A binder at this site on the plasmid stabilization protein from Cyanophyceae had to meet a chemically mixed surface. The target's helices placed hydrophobic side chains beside acidic and polar ones, next to a short strand. Covering such a surface means burying the hydrophobic parts while replacing the hydrogen bonds that polar groups otherwise make with water.

Target sequence: MSNYSLTDQAIEDINEICDYLSNFNLDSATEFLNSIENKCQFLAQFPNMGRSYAELLPELRGISVNPYIIFYRLIKDDVEIIRVVNGYRNIESLFSESDI

The starting binder was a 121-residue nanobody (VHH): EVKLVESGGGLVQPGGSLRLSCAASGRTEHIILMGWYRQTPGKQRDLVAGIGSKGSTFYGDSVKGRFTISRDNTKNTVYLQMNSLKPEDTAVYYCAARRITRNAVGGPLYWGQGTQVTVSS

Folding the sequences together gives this model.
């Protein structure tokens, strides 16, 4: 049975988004957390449903939770969530050589 | 995993003040939201106030301007300063927290056992 896990940076990404959304209302933050959890559980069962982002990093994959993108990779049978970011950001800068 | 303990409830006259405390213990890393809900008999729990891990605050409409939520980072404790109390503020007040783990973004909401606040002449 495949599982998912979050890197430290992915946890921080989610925390930052959740805190930002909480400035508007609790419902938005709660919906975001639930959507990310649902999508992460989906990826644990169907790890290849995300598109390839190999142009940014080898073996990187991603799936949308509009307006956010969940970036992940596969480690044997498991899904590792690398980043969760707003899709309007400069995605290439997140995976530059200096950050890896 | 996370244990929440409320304190500070009691009986107060209309117009008075109380300060509630909620101390978190156990696995307290990555608590992303903490806050207060209240419940009167026969009704659902209503959001009173909350505070995010980076300091954002939110309030229910009926308490905005009268209640202030704050956090003591050194004690993993959140406070609810309740001023200008009204009889309709009478309720059991519950502390709540939400935590992220490495394998659960939508993990359970943790609750304290509640503290009674009564506003009456």
């Amino acid at each position: 049975m495949s599982n998912y896990s979050l890197t430290d940076q992915a946890i921080e990404d989610i925390n930052e988004i959740c805190d930002y959304l909480s400035n508007f209302n609790l419902d938005s933050a709660t919906e975001f957390l639930n959507s990310i959890e649902n999508k992460c559980q989906f990826l644990a069962q169907f790890p290849n449903m995300g598109r390839s982002y190999a142009e940014l990093l080898p073996e990187l994959r991603g799936i949308s939770v509009n307006p956010y993108i969940i970036f992940y990779r596969l480690i044997k049978d498991d899904v590792e969530i690398i980043r969760v970011v707003n899709g309007y950001r400069n995605i290439e800068s997140l995976f530059s050589e200096s950050d890896i | 995993e996370v244990k929440l303990v409320e304190s500070g409830g009691g009986l107060v006259q209309p117009g008075g003040s109380l300060r509630l405390s909620c101390a978190a213990s156990g696995r307290t890393e990555h608590i992303i939201l903490m806050g207060w809900y209240r419940q009167t008999p026969g009704k659902q729990r209503d959001l009173v106030a909350g505070i995010g891990s980076k300091g954002s605050t939110f309030y229910g409409d009926s308490v905005k301007g009268r209640f202030t939520i704050s956090r003591d980072n050194t004690k993993n404790t959140v406070y609810l300063q309740m001023n200008s109390l009204k009889p309709e503020d009478t309720a059991v007040y519950y502390c709540a927290a939400r935590r992220i783990t490495r394998n659960a973004v939508g993990g359970p909401l943790y609750w304290g056992q509640g503290t009674q606040v009564t506003v009456s002449s």

All structures and changes in binding described here were computed, not measured. Numbering is sequential along each chain and follows no antibody scheme.

## Candidate 1: K54R

Per the model, K54R probably did not alter affinity for the target. In CDR2, the binder's Lys54 formed a salt bridge with target Glu12, lay against Glu16 and Asp19, and hydrogen-bonded to Asp19 through its backbone. Arginine, also long and positive, reproduced all of this. The starting design remained the running best.

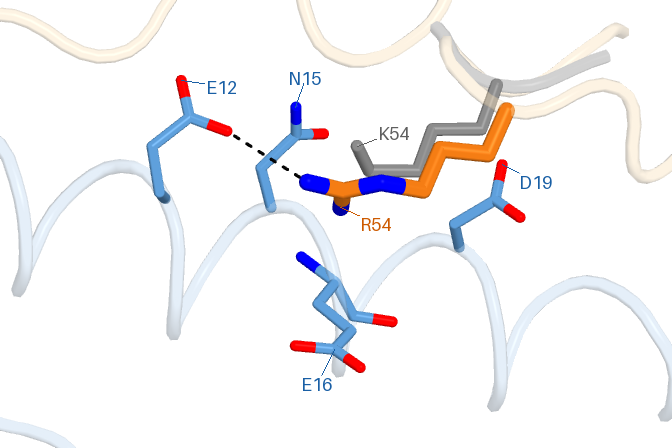
K54R, with the old side chain in gray, the new one in orange, and target Glu12, Asn15, Glu16 and Asp19 in blue. Dashes in these pictures mark polar contacts in a single prediction; a bond that most other predictions lack is treated as absent in the text.

## Candidate 2: K54N/S56Y/V105L

Predicted binding after K54N/S56Y/V105L was far weaker. The binder could not be placed reliably, so its new contacts were unknown. The edits removed the charge facing target Glu12, put a ring where CDR2 Ser56 had bonded to target Asp19, and enlarged CDR3 Val105, which had nestled among target Leu6, Ile14, Leu33 and Ile36. Crowding was plausible, but no single edit could be blamed.

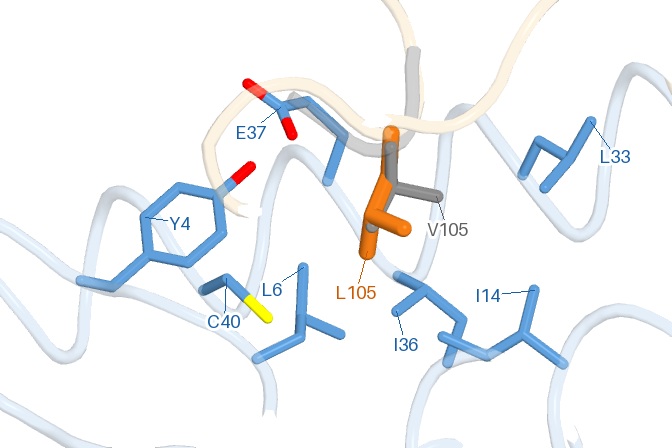
V105L among target Tyr4, Leu6, Ile14, Leu33, Ile36 and Glu37.

## Candidate 3: H30I/I32H/S56H

Versus the running best, H30I/I32H/S56H was predicted to bind far worse. In CDR1, His30 had rested on target Ile11, and Ile32 on target Asn15 and Leu33. The variant gave no dependable pose. A polar ring may have suited position 32 poorly, or His56 may have disturbed the bonds to target Asp19, but these effects could not be separated.

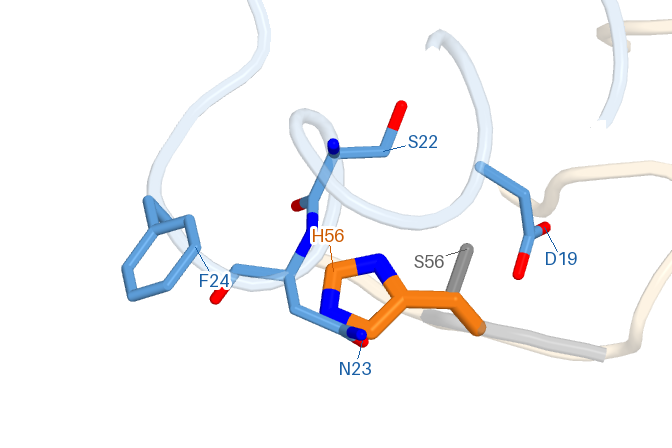
S56H laid onto the earlier design's pose, near target Asp19, Ser22, Asn23 and Phe24.

## Candidate 4: G52I

The binder bearing G52I underperformed the running best in predicted binding. Gly52 of CDR2 had only grazed target Asp19, and with isoleucine there the model found no convincing arrangement. The loop probably needed the small size or backbone freedom of glycine. The edit was dropped.

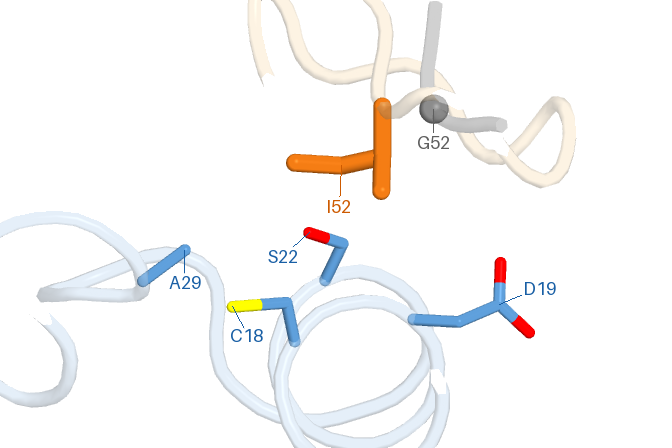
G52I beside target Cys18, Asp19, Ser22 and Ala29.

## Candidate 5: K54Y/T57S/V105A

According to the model, K54Y/T57S/V105A probably boosted affinity, and it became the running best. Binder Tyr54 replaced the salt bridge to target Glu12 with a hydrogen bond and lay along Asn15, Glu16 and Asp19. The backbones of binder Gly55 and Ser56 gained bonds to that aspartate, while Ser57 brushed target Ser22 and Asn23.

In CDR3, Ala105 gave up most of valine's packing but kept contact with target Ile36 and its backbone bonds to Tyr4 and Glu37. Better hydrogen bonding around CDR2 may have driven the gain, though no edit was tested alone.

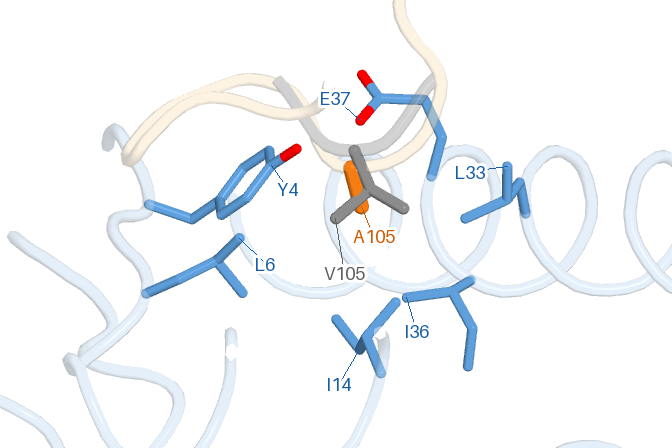
V105A with target Tyr4, Leu6, Ile14, Leu33, Ile36 and Glu37.

## Candidate 6: S56G

Computed binding after S56G was stronger, and the edit was carried forward. Binder Ser56 had hydrogen-bonded to target Asp19 and Asn23 and touched Ser22. Glycine retained only the backbone bond to Asp19, and binder Tyr54 lost contact with target Asn15. These losses did not explain the gain. Glycine may have relaxed the CDR2 turn where it approached the helix.

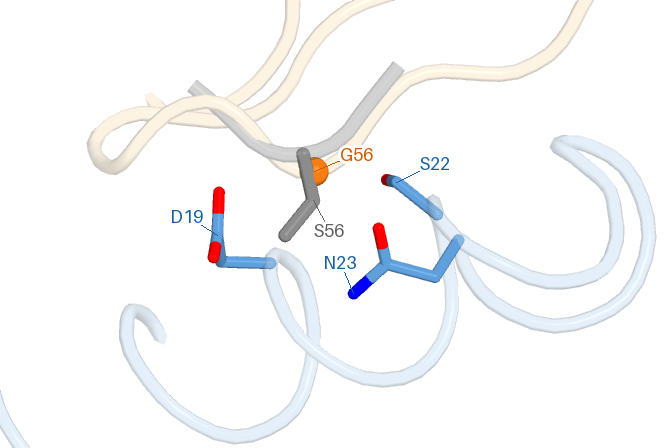
S56G facing target Asp19, Ser22 and Asn23.

## Candidate 7: L33F/G50S/S57T

Compared with the running best, L33F/G50S/S57T bound worse in the model. The binder's Leu33, in CDR1, had contacted target Leu26 and Ala29, whereas phenylalanine reached only Leu26. The CDR2 edits left their faint contacts unchanged. Binder Tyr54 regained target Asn15, but Gly55 lost its backbone bond to target Asp19. A poorly fitting ring or a shifted CDR2 could have been responsible.

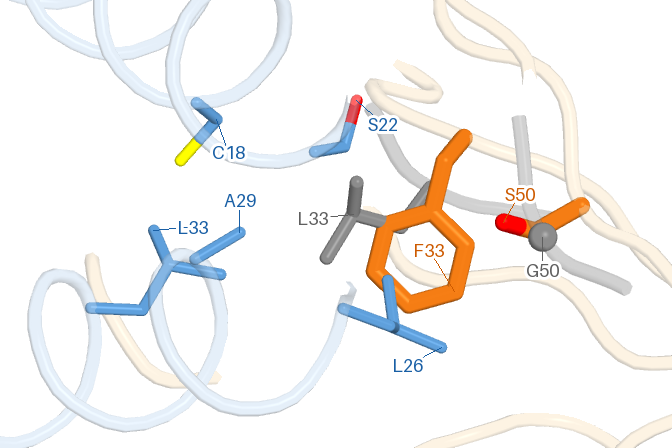
L33F and G50S near target Cys18, Ser22, Leu26 and Ala29.

## Candidate 8: N103E

The binder bearing N103E was predicted to perform like the running best, which stayed in place. Glutamate at this CDR3 position lost asparagine's bond to the main chain of target Tyr4 but kept the bond made by its own backbone. The side chain therefore seemed to matter little to the contact with the strand.

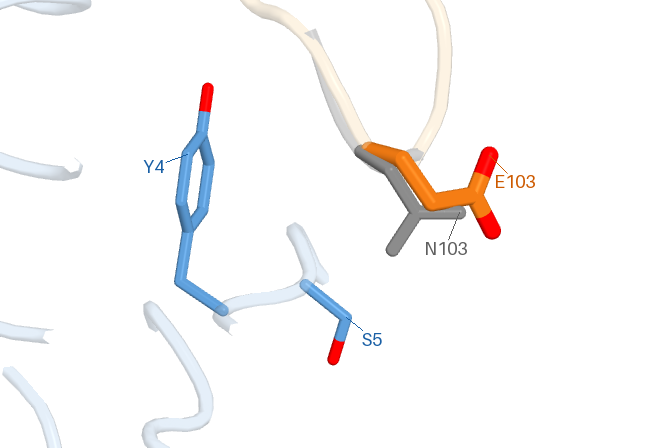
N103E next to target Tyr4 and Ser5.

## Candidate 9: I32V/L33W/S57H

Per the model, I32V/L33W/S57H probably lowered affinity. Binder Val32 kept target Asn15 but lost Cys18 and Leu33, and binder Trp33 kept target Leu26 but lost Ala29. In CDR2, His57 added a backbone bond to target Asn23. That bond apparently did not offset the thinner hydrophobic packing of CDR1, and the set was dropped.

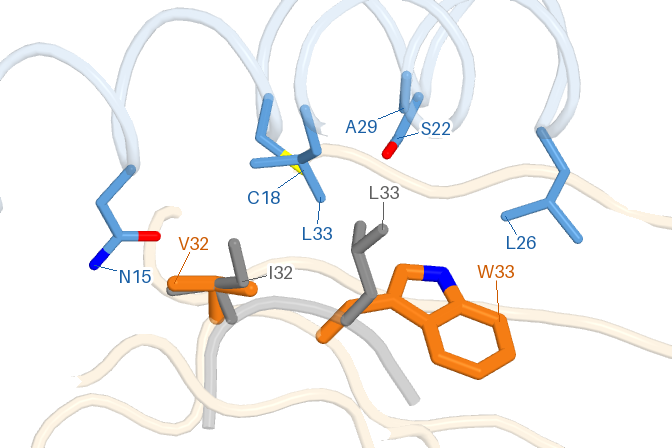
L33W and I32V against target Asn15, Cys18, Leu26, Ala29 and Leu33.

## Candidate 10: S53L/G56Y/N103Y

Binding after S53L/G56Y/N103Y was expected to be much weaker, and no trustworthy pose emerged. Leucine removed the hydroxyl with which binder Ser53 had bonded to target Asn15. Tyrosines replaced Gly56, beside target Asp19, and Asn103, beside target Tyr4. As in candidates 2 and 3, a ring at position 56 accompanied an uncertain pose, suggesting a lack of room, although other edits were present each time.

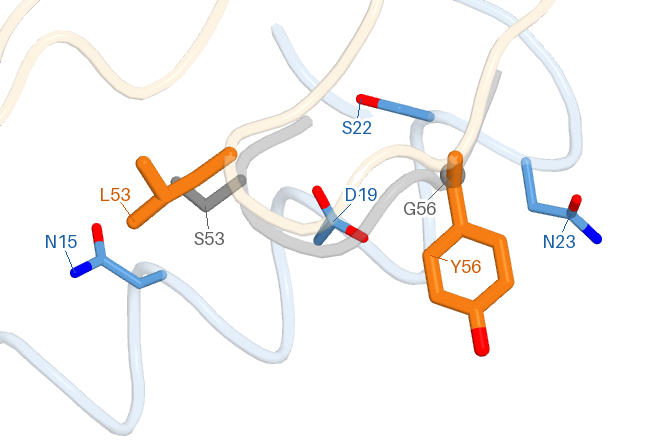
G56Y and S53L with target Asn15, Asp19, Ser22 and Asn23.

## Candidate 11: F58S

Versus the running best, F58S was predicted to bind better, and it was kept. Phe58 of CDR2 had leaned on target Phe24 and Asn25. Serine still touched Phe24, hydrogen-bonded to the main chain of target Ser22 and Leu26, and paired its own backbone with that of Ser22. A small hydroxyl side chain probably allowed a closer approach to these backbone groups.

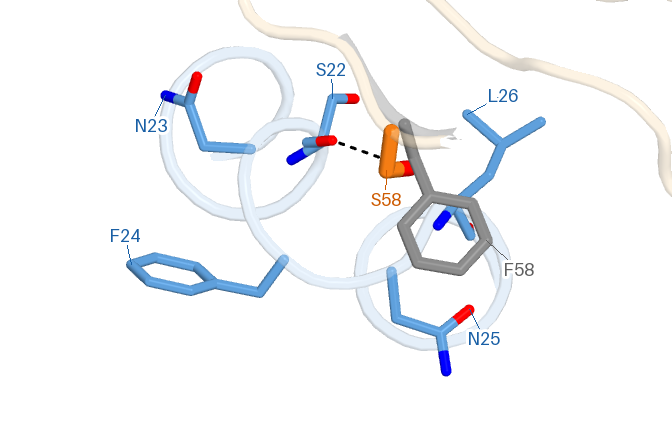
F58S alongside target Ser22, Phe24, Asn25 and Leu26.

## Candidate 12: I32V/N103S/P108T

The binder bearing I32V/N103S/P108T outperformed the running best in the model and replaced it. Binder Val32 held target Asn15 and Cys18 but released Leu33. In CDR3, Ser103 kept the backbone bond to target Tyr4, and Thr108, like the proline before it, made no lasting contact. Binder Ala105 moved its packing from target Ile36 to Leu6, and binder Arg98 lost a bond to target Asn34. The contacts offered no clear reason for the gain.

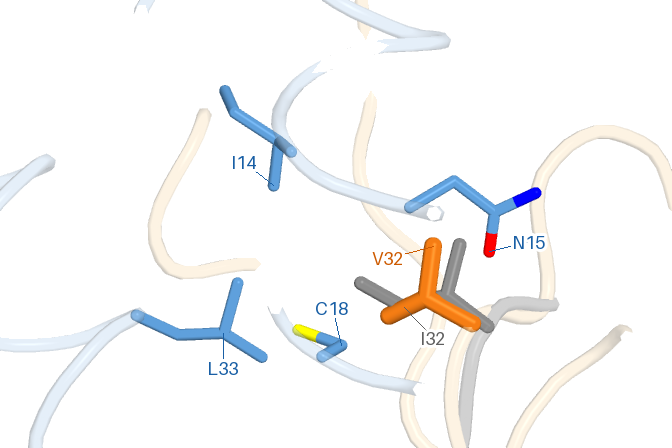
I32V among target Ile14, Asn15, Cys18 and Leu33.

## Candidate 13: S57T/S58N/A105G

The model indicated that S57T/S58N/A105G probably lowered affinity sharply. Binder Thr57 changed little, while Asn58 exchanged the bonds to target Ser22 for a bond to the Phe24 backbone. Binder Gly105 lost steady contact altogether, and its neighbours Ser103 and Gly106 lost their backbone bonds to target Tyr4 and Glu37, respectively. Glycine may have made CDR3 too mobile, though the change at 58 could also have contributed. Added packing by CDR1 and Tyr54 did not compensate.

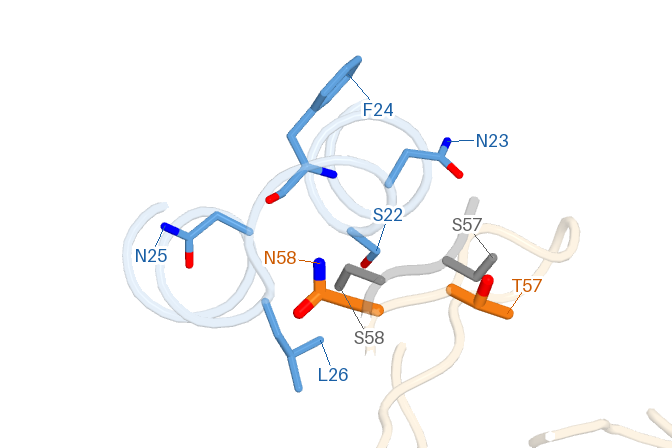
S58N and S57T near target Ser22, Asn23 and Phe24.

## Candidate 14: L33Y/S57H/A105I

Modelled binding after L33Y/S57H/A105I was far weaker. Binder Tyr33 traded target Leu26 for Ser22, and His57 gained a backbone bond to target Asn23. Binder Ile105 kept alanine's backbone bonds and packed much more widely, reaching target Ile14, Leu33, Ile36 and Cys40. The contacts alone did not account for the drop, but the extra bulk at 33 or 105 may have introduced strain.

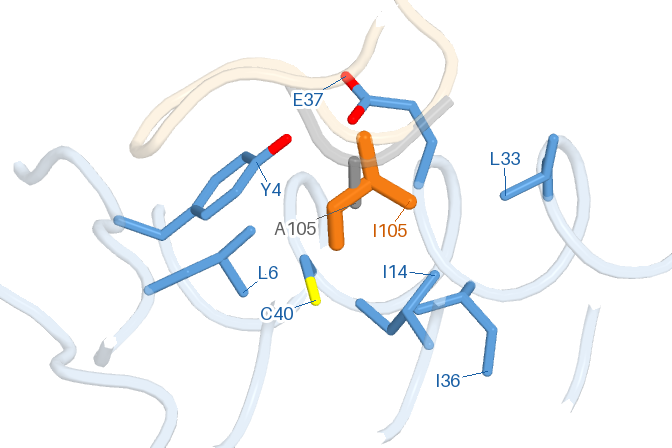
A105I surrounded by target Tyr4, Leu6, Ile14, Leu33, Ile36, Glu37 and Cys40.

## Candidate 15: S57D

Against the running best, S57D was predicted to bind equally well, and it was not adopted. Binder Ser57 had only skimmed target Ser22 and Asn23, and aspartate made a backbone bond to Asn23. This side chain probably lay at the rim of the interface, where a charge could remain solvated.

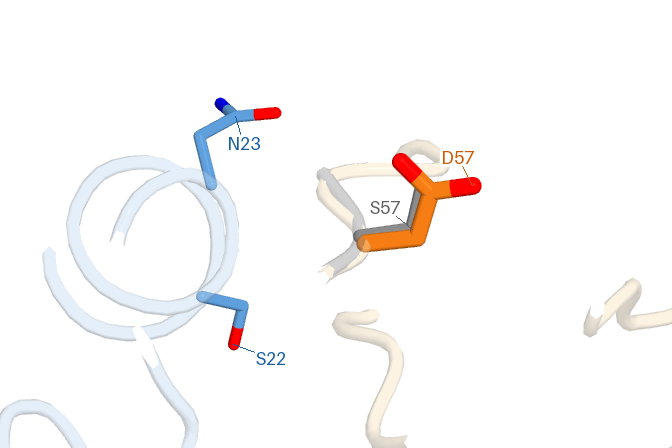
S57D beside target Ser22 and Asn23.

## Candidate 16: S58L

The binder bearing S58L fell short of the running best in predicted binding. Leucine rested on target Leu26 but gave up the hydrogen bonds to Ser22, while binder Arg98 regained its bond to target Asn34. Together with F58S, this suggested that bonding to the target's backbone was worth more here than hydrophobic contact. Serine was retained.

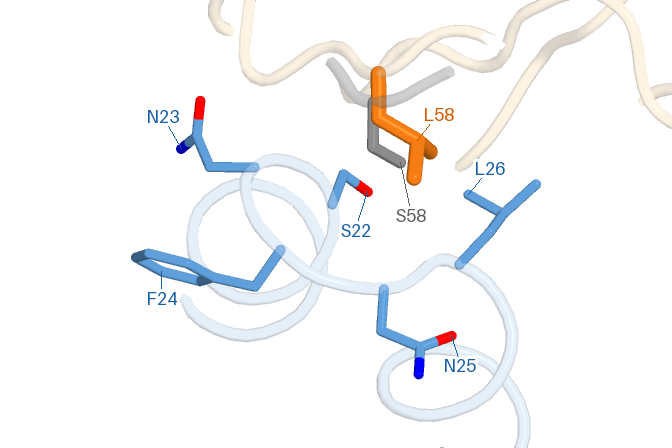
S58L with target Ser22, Phe24, Asn25 and Leu26.

## Candidate 17: S53R/S57A/R98K

Per the model, S53R/S57A/R98K probably left affinity unchanged. Binder Arg53 lay against target Asn15 instead of hydrogen-bonding to it and kept its backbone bond to Asp19. Binder Ala57 stayed peripheral, and Lys98 of CDR3 covered target Leu33 as arginine had. The binder gained Tyr54 contact with target Asn15 but lost some packing against Cys18 and Leu6. The preserved backbone bonds may have explained the tolerance, and the running best stood.

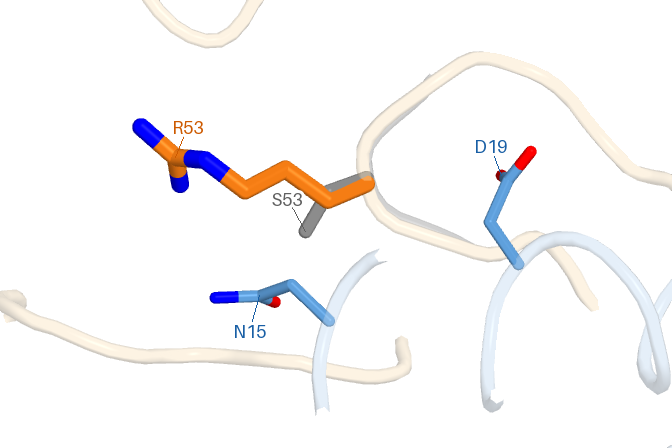
S53R facing target Asn15 and Asp19.

## The final design

The overall best was candidate 12, which carried I32V/K54Y/S56G/T57S/F58S/N103S/V105A/P108T relative to the start. It was predicted to bind far better than the starting nanobody, with a confidently modelled interface.

Final sequence: EVKLVESGGGLVQPGGSLRLSCAASGRTEHIVLMGWYRQTPGKQRDLVAGIGSYGGSSYGDSVKGRFTISRDNTKNTVYLQMNSLKPEDTAVYYCAARRITRSAAGGTLYWGQGTQVTVSS

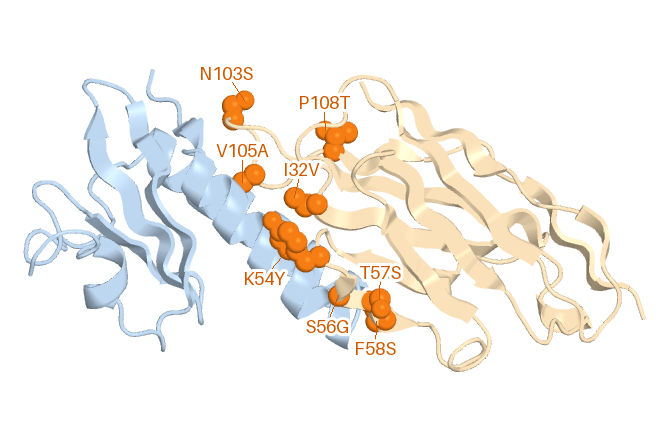
The whole final complex, with the target in pale blue, the binder in pale orange and the side chains that differ from the start as orange spheres.

## What this target wants from a binder

The predictions favored a binder that brought its backbone close to the target's polar groups. CDR2 positions 53 to 56 bonded through their main chain to target Asp19, and Ser58 bonded to the backbone of target Ser22. Single edits supported glycine at 52 and 56 and serine at 58. Tyrosine at 54, bonded to target Glu12, arrived as part of a favorable combination.

In CDR3, the backbones of Arg102, Ser103, Ala105 and Gly106 held target Tyr4, Leu6 and Glu37, and Arg102 added a salt bridge to target Asp8. Alanine appeared to suit position 105, although it was only compared within combinations. Between these polar anchors, the favored design used moderate aliphatic side chains at binder positions 32, 33, 47 and 100 to cover target Ile14, Cys18, Leu26 and Ala29. Binder positions 57 and 103 tolerated even an acidic residue.

The predictions argued against isoleucine at 52 and large hydrophobic residues at 58. On the less direct evidence of combined edits, they also disfavored aromatic rings at 33 and 56, and glycine, leucine or isoleucine at 105. Overall, they favored small side chains that preserved backbone hydrogen bonds over larger ones that added packing.